# An antibody Fv against arsenate reductase

The antibody covered two neighboring features of arsenate reductase from Rhodobacterales: a helix face with nonpolar residues between two glutamates, and a proline-rich C-terminal loop with an acidic end. All structures and binding outcomes here were computed, not measured.

Target: MAVNALTLWHNPRCSKSREMLALLEAEGHAPKLRLYLKEPPERAELSDLIALLGLTPRSFIRKSDPAFKAAGLAPDLTDEAALDAMLAEPRLIQRPVVVWNNTARIGRPPAPLAELFD

Starting Fv: VH: EVQLQQSGAEVVRSGASVKLSCTASGFTLNRLLVHWVKQRPEKGLEWIGWILMSGVGRYVPKFQGKATMTADTSSNTAYLQLSSLTSEDTAVYYCNAYRYRKKRAIDYWGQGTLVTVSA VL: DIVMTQSQKFMSTSVGDRVSITCKASQNVKSFVAWYQQKPGQSPKLMIYSASRRYTGVPDRFTGSGSGTDFTLTISNMQSEDLADYFCQQMESDYSTFGAGTKLELK

Folding the sequences together gives this model.
Amino acid sequence: MAVNALTLWHNPRCSKSREMLALLEAEGHAPKLRLYLKEPPERAELSDLIALLGLTPRSFIRKSDPAFKAAGLAPDLTDEAALDAMLAEPRLIQRPVVVWNNTARIGRPPAPLAELFD
Amino acid sequence: EVQLQQSGAEVVRSGASVKLSCTASGFTLNRLLVHWVKQRPEKGLEWIGWILMSGVGRYVPKFQGKATMTADTSSNTAYLQLSSLTSEDTAVYYCNAYRYRKKRAIDYWGQGTLVTVSA
Amino acid sequence: DIVMTQSQKFMSTSVGDRVSITCKASQNVKSFVAWYQQKPGQSPKLMIYSASRRYTGVPDRFTGSGSGTDFTLTISNMQSEDLADYFCQQMESDYSTFGAGTKLELK
Repeated sequence: MAVNALTLWHNPRCSKSREMLALLEAEGHAPKLRLYLKEPPERAELSDLIALLGLTPRSFIRKSDPAFKAAGLAPDLTDEAALDAMLAEPRLIQRPVVVWNNTARIGRPPAPLAELFD
Repeated sequence: EVQLQQSGAEVVRSGASVKLSCTASGFTLNRLLVHWVKQRPEKGLEWIGWILMSGVGRYVPKFQGKATMTADTSSNTAYLQLSSLTSEDTAVYYCNAYRYRKKRAIDYWGQGTLVTVSA
Repeated sequence: DIVMTQSQKFMSTSVGDRVSITCKASQNVKSFVAWYQQKPGQSPKLMIYSASRRYTGVPDRFTGSGSGTDFTLTISNMQSEDLADYFCQQMESDYSTFGAGTKLELK
């Protein structure tokens, strides 16, 4: 079932996340904000997001964040380990992620929107 | 006709500041990123950053403190202020407003403003 | 910073030639590459965006290709008005960067 909804997986303290929100609002959108740090996702929700992006958990997880090293994770971790790590520490979830109907893109503005919208 | 019109050439003294303008006609900047680009003949093109008309923007770190971008929605104008000018700031400065999508793109350039910094 | 390398600074060509200008990114930039044409005393003009999409009004003899790290701008049946500097730009990273340019010259 198609859903005409725009969702932004958002961290208000992240400059790139705020830039994406500002760009979406400037273009006349009012995205639903998924505040994943306040309300951590369950496994199914996170797995579904990553699948919608066409990625694997180990390619999605934020390896550059200090929390990655602090958790003792190695860059060659398994997909299961990456998913478990993000569920345990939501700061490791990549952002921003824009979800438009049944498609999604991650990245810094403006580039992802060139692939998402017509 | 659609146009980004930049302010005229500037000759300014070392240590001073200058404020450049970029005004859109035939379209509104409200839905576009405005980029600023520095060009020197031997150094090529350097991206300074972008700004939205809301004032949200991003700078290349080397230009933080040197460059200040602002915008005025009512006049459909973006501004670039350069401070503490040195000879390294002598260049042509372009504004560039764009939005890229799967089926269509908008990409407009101003004519450029030459800034010459004198001793 | 992602470095965009245009290995040839100059290319000698003739009207009617097929010319290929290359640009190599130091890191994966997906398809977020633009190509610009610049003539003396003029601002850059967008030719190709998103690696392969032709901008409005650009002749179909201009073709962009590539993804990831290797990108090519091809001009088939080169015309005298195509003599210019050509720059690539990546827009994937936090700080966009340009190639140093390739200047097309007549033989």

H: and L: mark the heavy and light chains, each numbered sequentially; target residues have no prefix. Each step mutated the template, the best design up to that point.

## Step 1: H:K103I + L:F32V

H:K103, in CDR-H3, lay against D118, while L:F32, in CDR-L1, covered P112 and E115. The predicted effect of H:K103I + L:F32V on binding was positive, and the variant became the template. The isoleucine only grazed D118, and the valine kept P112 alone. Elsewhere, H:R99 reached E27 and L:M91 reached P112, so the benefit may have come from neighbors settling closer.

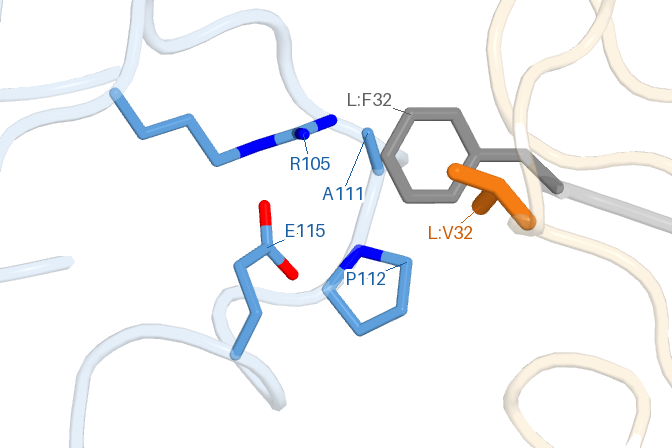
L:F32V near P112 and E115, with the old side chain gray, the new one orange and target residues blue. These views use one predicted model apiece and draw its polar contacts as dashes; a bond that most other predictions lack is treated as absent in the text.

## Step 2: H:L33F + H:W50F + L:D94G

H:L33 touched L23 and P110, H:W50 spanned E19, P109 and P110, and L:D94 formed salt bridges with K16 and R108. The model indicated greatly impaired binding for these mutations. No reliable pose emerged, perhaps because the central packing was reshaped just as the salt bridges were removed.

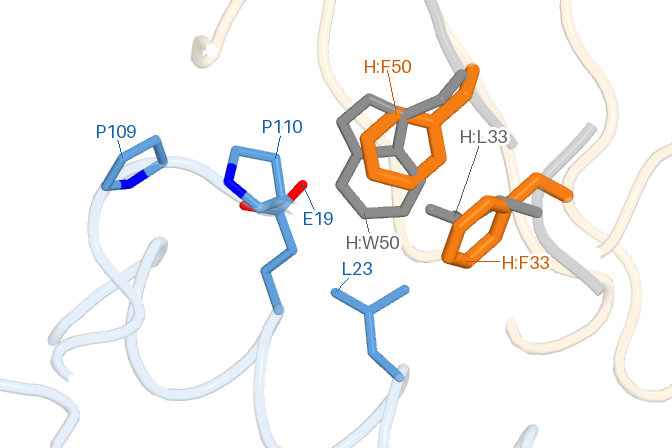
H:W50F and H:L33F beside E19, L23, P109 and P110.

## Step 3: H:R58K + H:K102Q

H:R58 paired with E19 and hydrogen-bonded to the P109 backbone. H:K102 lay along E115 to D118, bonding backbone to backbone with A114 and F117. In the model, this variant seemed to bind far less strongly than the template. Its placement was uncertain. Glutamine could have kept the backbone bonds, making lost charge beside the acidic tail one plausible cause.

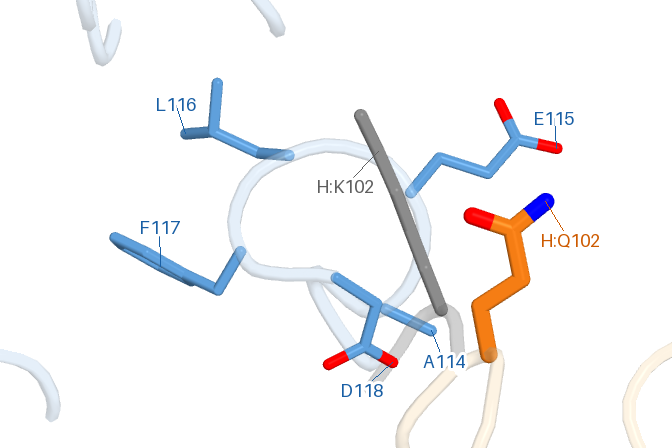
H:K102Q along A114 to D118.

## Step 4: H:N30T + H:R31Y + H:R58S + H:K102L

In CDR-H1, H:N30 skimmed A26 and H:R31 bonded to the E27 backbone; H:R58 held E19 and P109, and H:K102 the tail. The computed effect on binding was strongly negative, with no dependable pose. Removing three positive charges facing acidic residues may have been collectively costly.

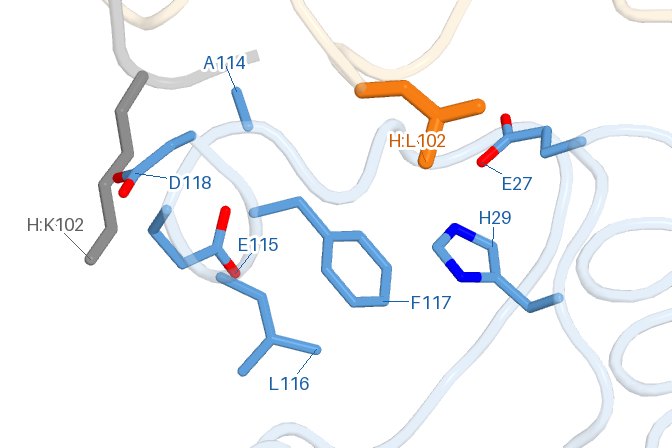
H:K102L near E115, F117 and D118, overlaid on the template's pose.

## Step 5: H:R31H + H:R99K + L:E92Y + L:D94E

Both arginines contacted E27. In CDR-L3, L:E92 brushed R108 and A111, and L:D94 paired with K16 and R108. Modelling returned severely impaired binding. The geometry was too uncertain to explain why, although even the charge-preserving swaps altered side-chain reach.

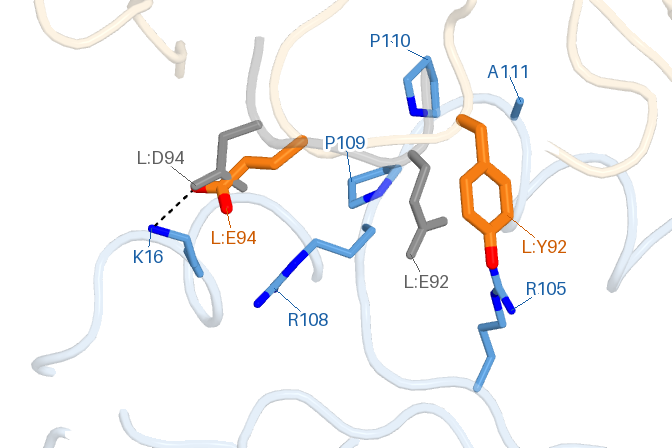
L:D94E and L:E92Y near K16, R108 and A111.

## Step 6: H:Y98E + H:R101H + H:K102R + L:S93G

H:Y98 bonded to the backbone of P110, a residue L:S93 grazed. H:R101 paired with E27 and, like H:K102, rested on F117 and D118. The variant appeared to have far weaker predicted binding than the template and could not be placed reliably. A less positive CDR-H3 plausibly suited this acidic patch poorly.

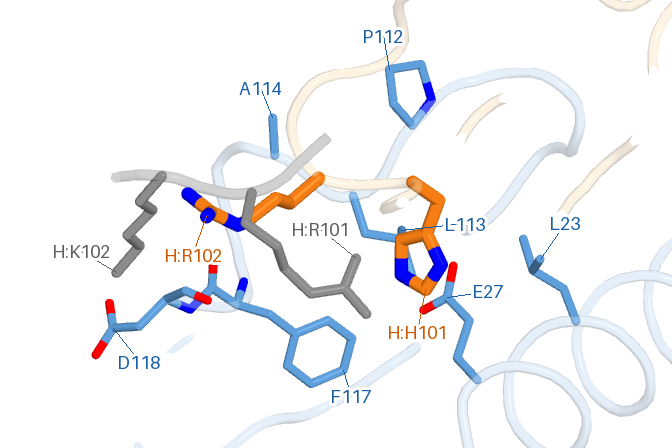
H:R101H and H:K102R near E27, F117 and D118, overlaid on the template's pose.

## Step 7: H:R99P + H:Y100L + L:S93A

H:R99 touched E27, H:Y100 rested on P112, and L:S93 lay just within reach of P110. The predicted effect on binding was sharply negative. The proline and alanine made no stable contact, while the leucine met L23, P110, A114 and F117. H:L33 left P110, and H:R58 and H:Y98 lost their bonds to the target backbone, suggesting that a rearranged CDR-H3 disturbed its neighbors.

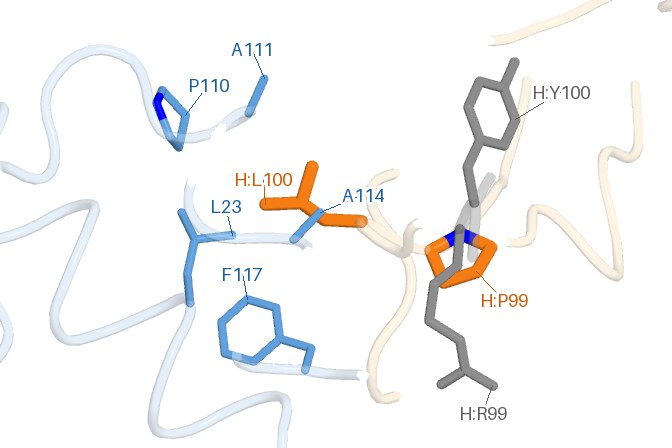
H:Y100L and H:R99P near L23, P110 and F117, with the template overlaid on the new pose.

## Step 8: H:R31N + H:L33Y + H:R101T + L:D94N

The two arginines engaged E27, H:L33 covered L23 and P110, and L:D94 bridged K16 and R108. The model reported much poorer binding and no trustworthy pose. Lost salt bridges or crowding by the tyrosine could have been responsible.

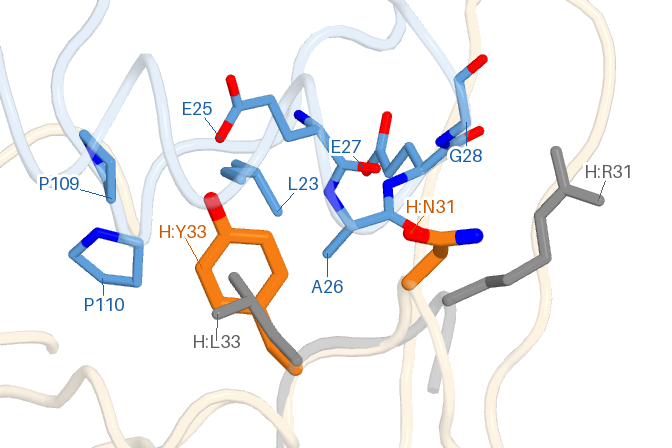
H:L33Y and H:R31N near L23, E27 and P110, overlaid on the template's pose.

## Step 9: H:L33P + H:R58S + H:Y100F + H:I103K

H:L33 sat on L23 and P110, H:R58 held E19 and P109, H:Y100 met P112, and H:I103 skimmed D118. In the model, this variant seemed to bind more strongly than the template, and it took over that role.

The proline kept L23 and the phenylalanine kept P112. The serine only brushed K16 and E19, and the restored lysine had no lasting contact. H:H35 now reached P110, H:W50 exchanged P109 for L23, and H:R99 formed a salt bridge with E27. These gains apparently outweighed the loss of H:R58's interactions and of hydrogen bonds from H:Y98 and L:M91. H:R58S had also appeared in step 4, a reminder that a group's outcome need not apply to each member.

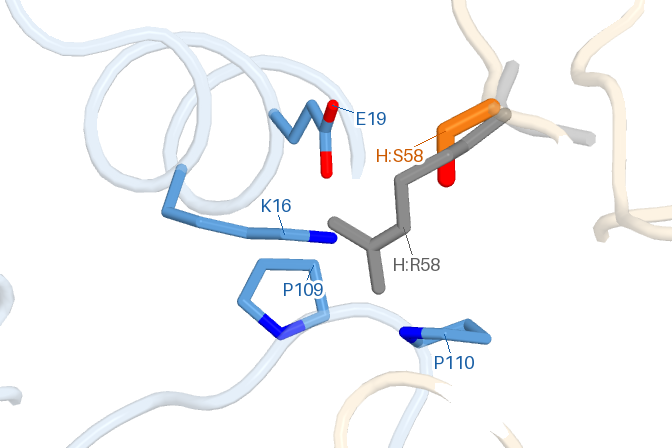
H:R58S beside K16, E19 and P109.

## Step 10: H:V56L + H:S58P

In CDR-H2, H:V56 fitted against E19 and A22, and H:S58 lightly touched K16 and E19. The computed effect on binding was strongly negative, leaving the pose unresolved. Leucine may have crowded the helix, or proline may have distorted the antibody backbone.

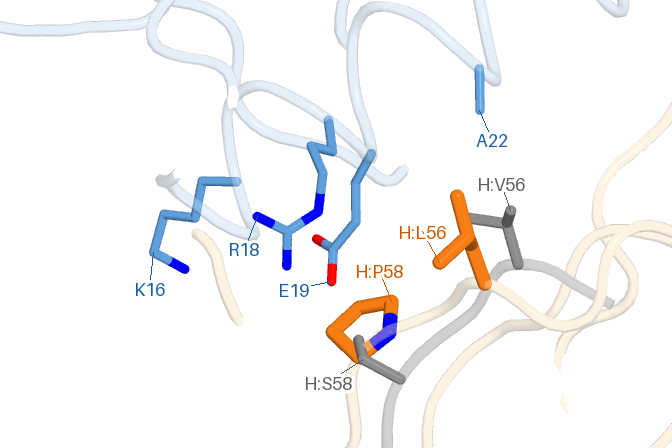
H:V56L and H:S58P facing K16, E19 and A22.

## Step 11: H:G57S + H:F100V + L:E92D + L:D94G

H:G57 grazed E19 and H:F100 covered P112; L:E92 skimmed R108 and A111, and L:D94 leaned on K16. The prediction was for greatly impaired binding, without a settled pose. Shortening three side chains may have left too little surface against the target.

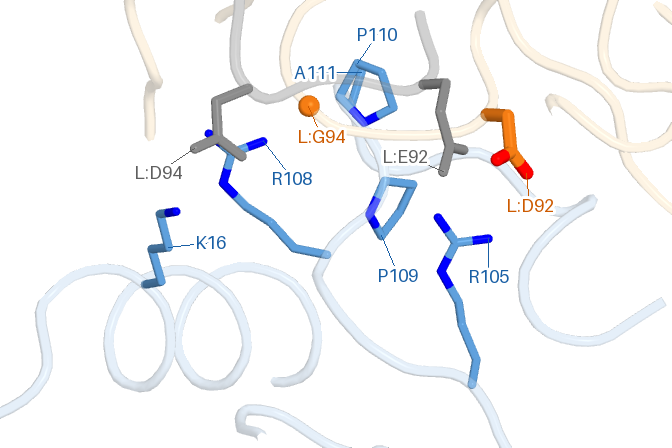
L:D94G and L:E92D near K16, R108 and A111.

## Step 12: H:P33Q + H:L52F

H:P33 touched L23, and H:L52 nestled against A22, L23 and A26. The modelled variant seemed to bind far more weakly than the template and found no convincing position. A polar amide and a bulkier ring probably fitted this small nonpolar patch badly, though their effects were not separated.

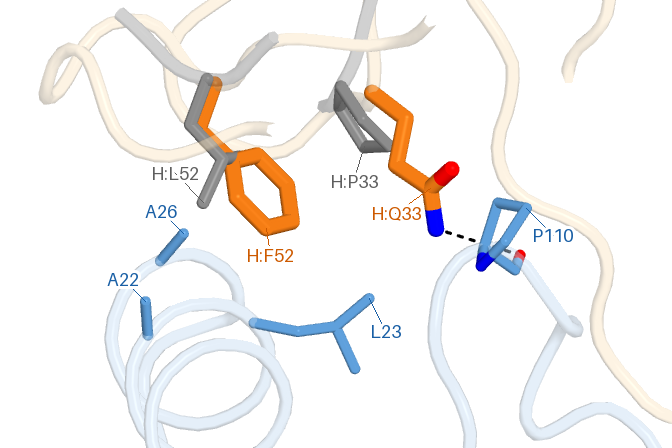
H:L52F and H:P33Q beside A22, L23 and A26.

## Step 13: H:P33I + H:F100Y + H:R101K

H:P33 met L23, H:F100 met P112, and H:R101 linked E27 with F117 and D118. The predicted effect on binding was heavily negative. Isoleucine touched L23 and P110, but H:H35 lost P110, and tyrosine left P112, merely grazing A114. The new lysine kept the E27 salt bridge without contacting the tail, and H:K102 lost its A114 bond and E115 contact. This suggested that arginine's shape mattered as well as its charge.

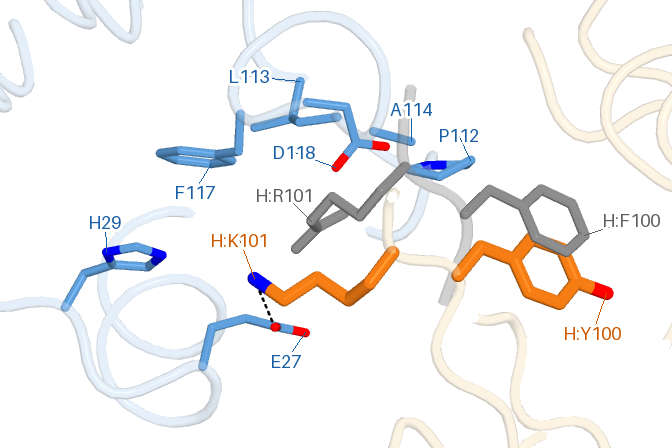
H:R101K and H:F100Y among E27, P112, A114 and F117.

## Step 14: H:R31K + H:G57V + H:F100Y

H:R31 bonded to the E27 backbone, H:G57 brushed E19, and H:F100 lay on P112. The model gave much weaker binding and no reliable pose. Valine may have strained a loop that needed glycine. Tyrosine had occupied H:100 in earlier templates, so any penalty from it likely depended on its surroundings.

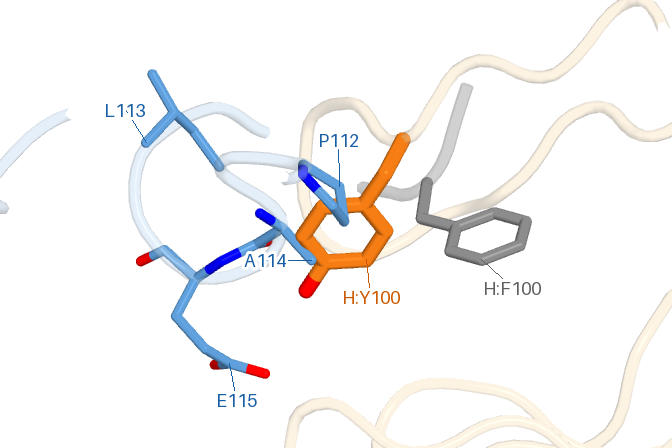
H:F100Y near P112 and A114, overlaid on the template's pose.

## Step 15: L:V32D + L:E92Q + L:D94Y

L:V32 touched P112, L:E92 skimmed R108 and A111, and L:D94 rested on K16, by then without its early salt bridges. The variant seemed, by prediction, to bind more strongly than the template, and was kept.

The new aspartate made no stable contact, but glutamine hydrogen-bonded to R108, and tyrosine spread across K16, R108 and P109. H:R101 and H:R104 gained bonds to the backbones of P112 and D118, respectively, and H:K102 formed a salt bridge with D118. Broader packing and a better-seated tail probably both contributed.

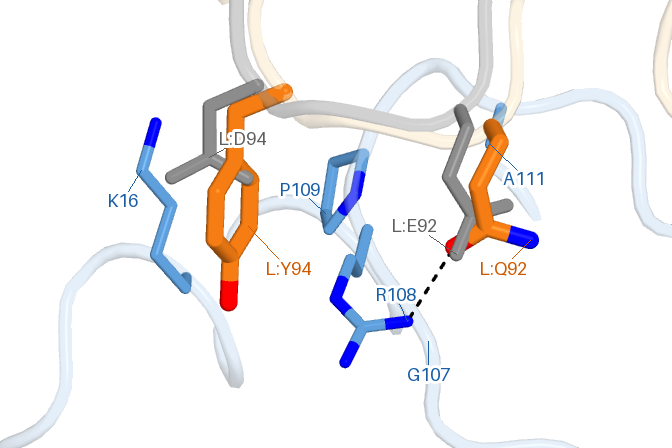
L:D94Y and L:E92Q beside K16, R108 and P109.

## The resulting design

Step 15 gave the best design overall, with a confidently modelled interface and far better predicted binding than the start. Its net mutations were H:L33P + H:R58S + H:Y100F + L:F32D + L:E92Q + L:D94Y.

Final Fv: VH: EVQLQQSGAEVVRSGASVKLSCTASGFTLNRLPVHWVKQRPEKGLEWIGWILMSGVGSYVPKFQGKATMTADTSSNTAYLQLSSLTSEDTAVYYCNAYRFRKKRAIDYWGQGTLVTVSA VL: DIVMTQSQKFMSTSVGDRVSITCKASQNVKSDVAWYQQKPGQSPKLMIYSASRRYTGVPDRFTGSGSGTDFTLTISNMQSEDLADYFCQQMQSYYSTFGAGTKLELK

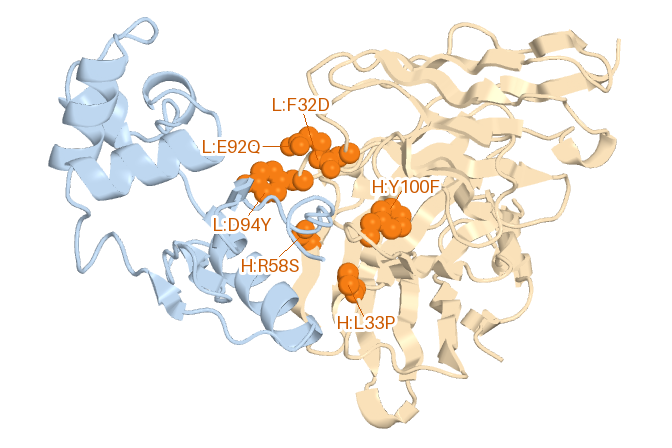
The final complex, with the target pale blue, the antibody pale orange and side chains that differ from the start as orange spheres.

## What the target asked of a binder

The predictions favored a closely fitted, largely nonpolar center: H:P33, H:W50, H:L52 and H:V56 on the helix, H:H35, H:W47 and H:W50 on P110, and H:Y98, H:F100 and L:M91 on P112.

At the acidic edge they favored basic residues, with arginines at H:31, H:99 and H:101 around E27 and lysine at H:102 along the tail. Near K16 and R108, negative charge was dispensable: the preferred design used a neutral hydrogen-bonding amide at L:92 and an aromatic ring at L:94.

They disfavored combinations that put aromatic rings at H:33 or H:52, enlarged H:56 or H:57, removed the ring at H:100, placed glycine at L:94, or replaced those four basic residues, even conservatively. Because mutations always came in groups, each single-position preference remained an inference.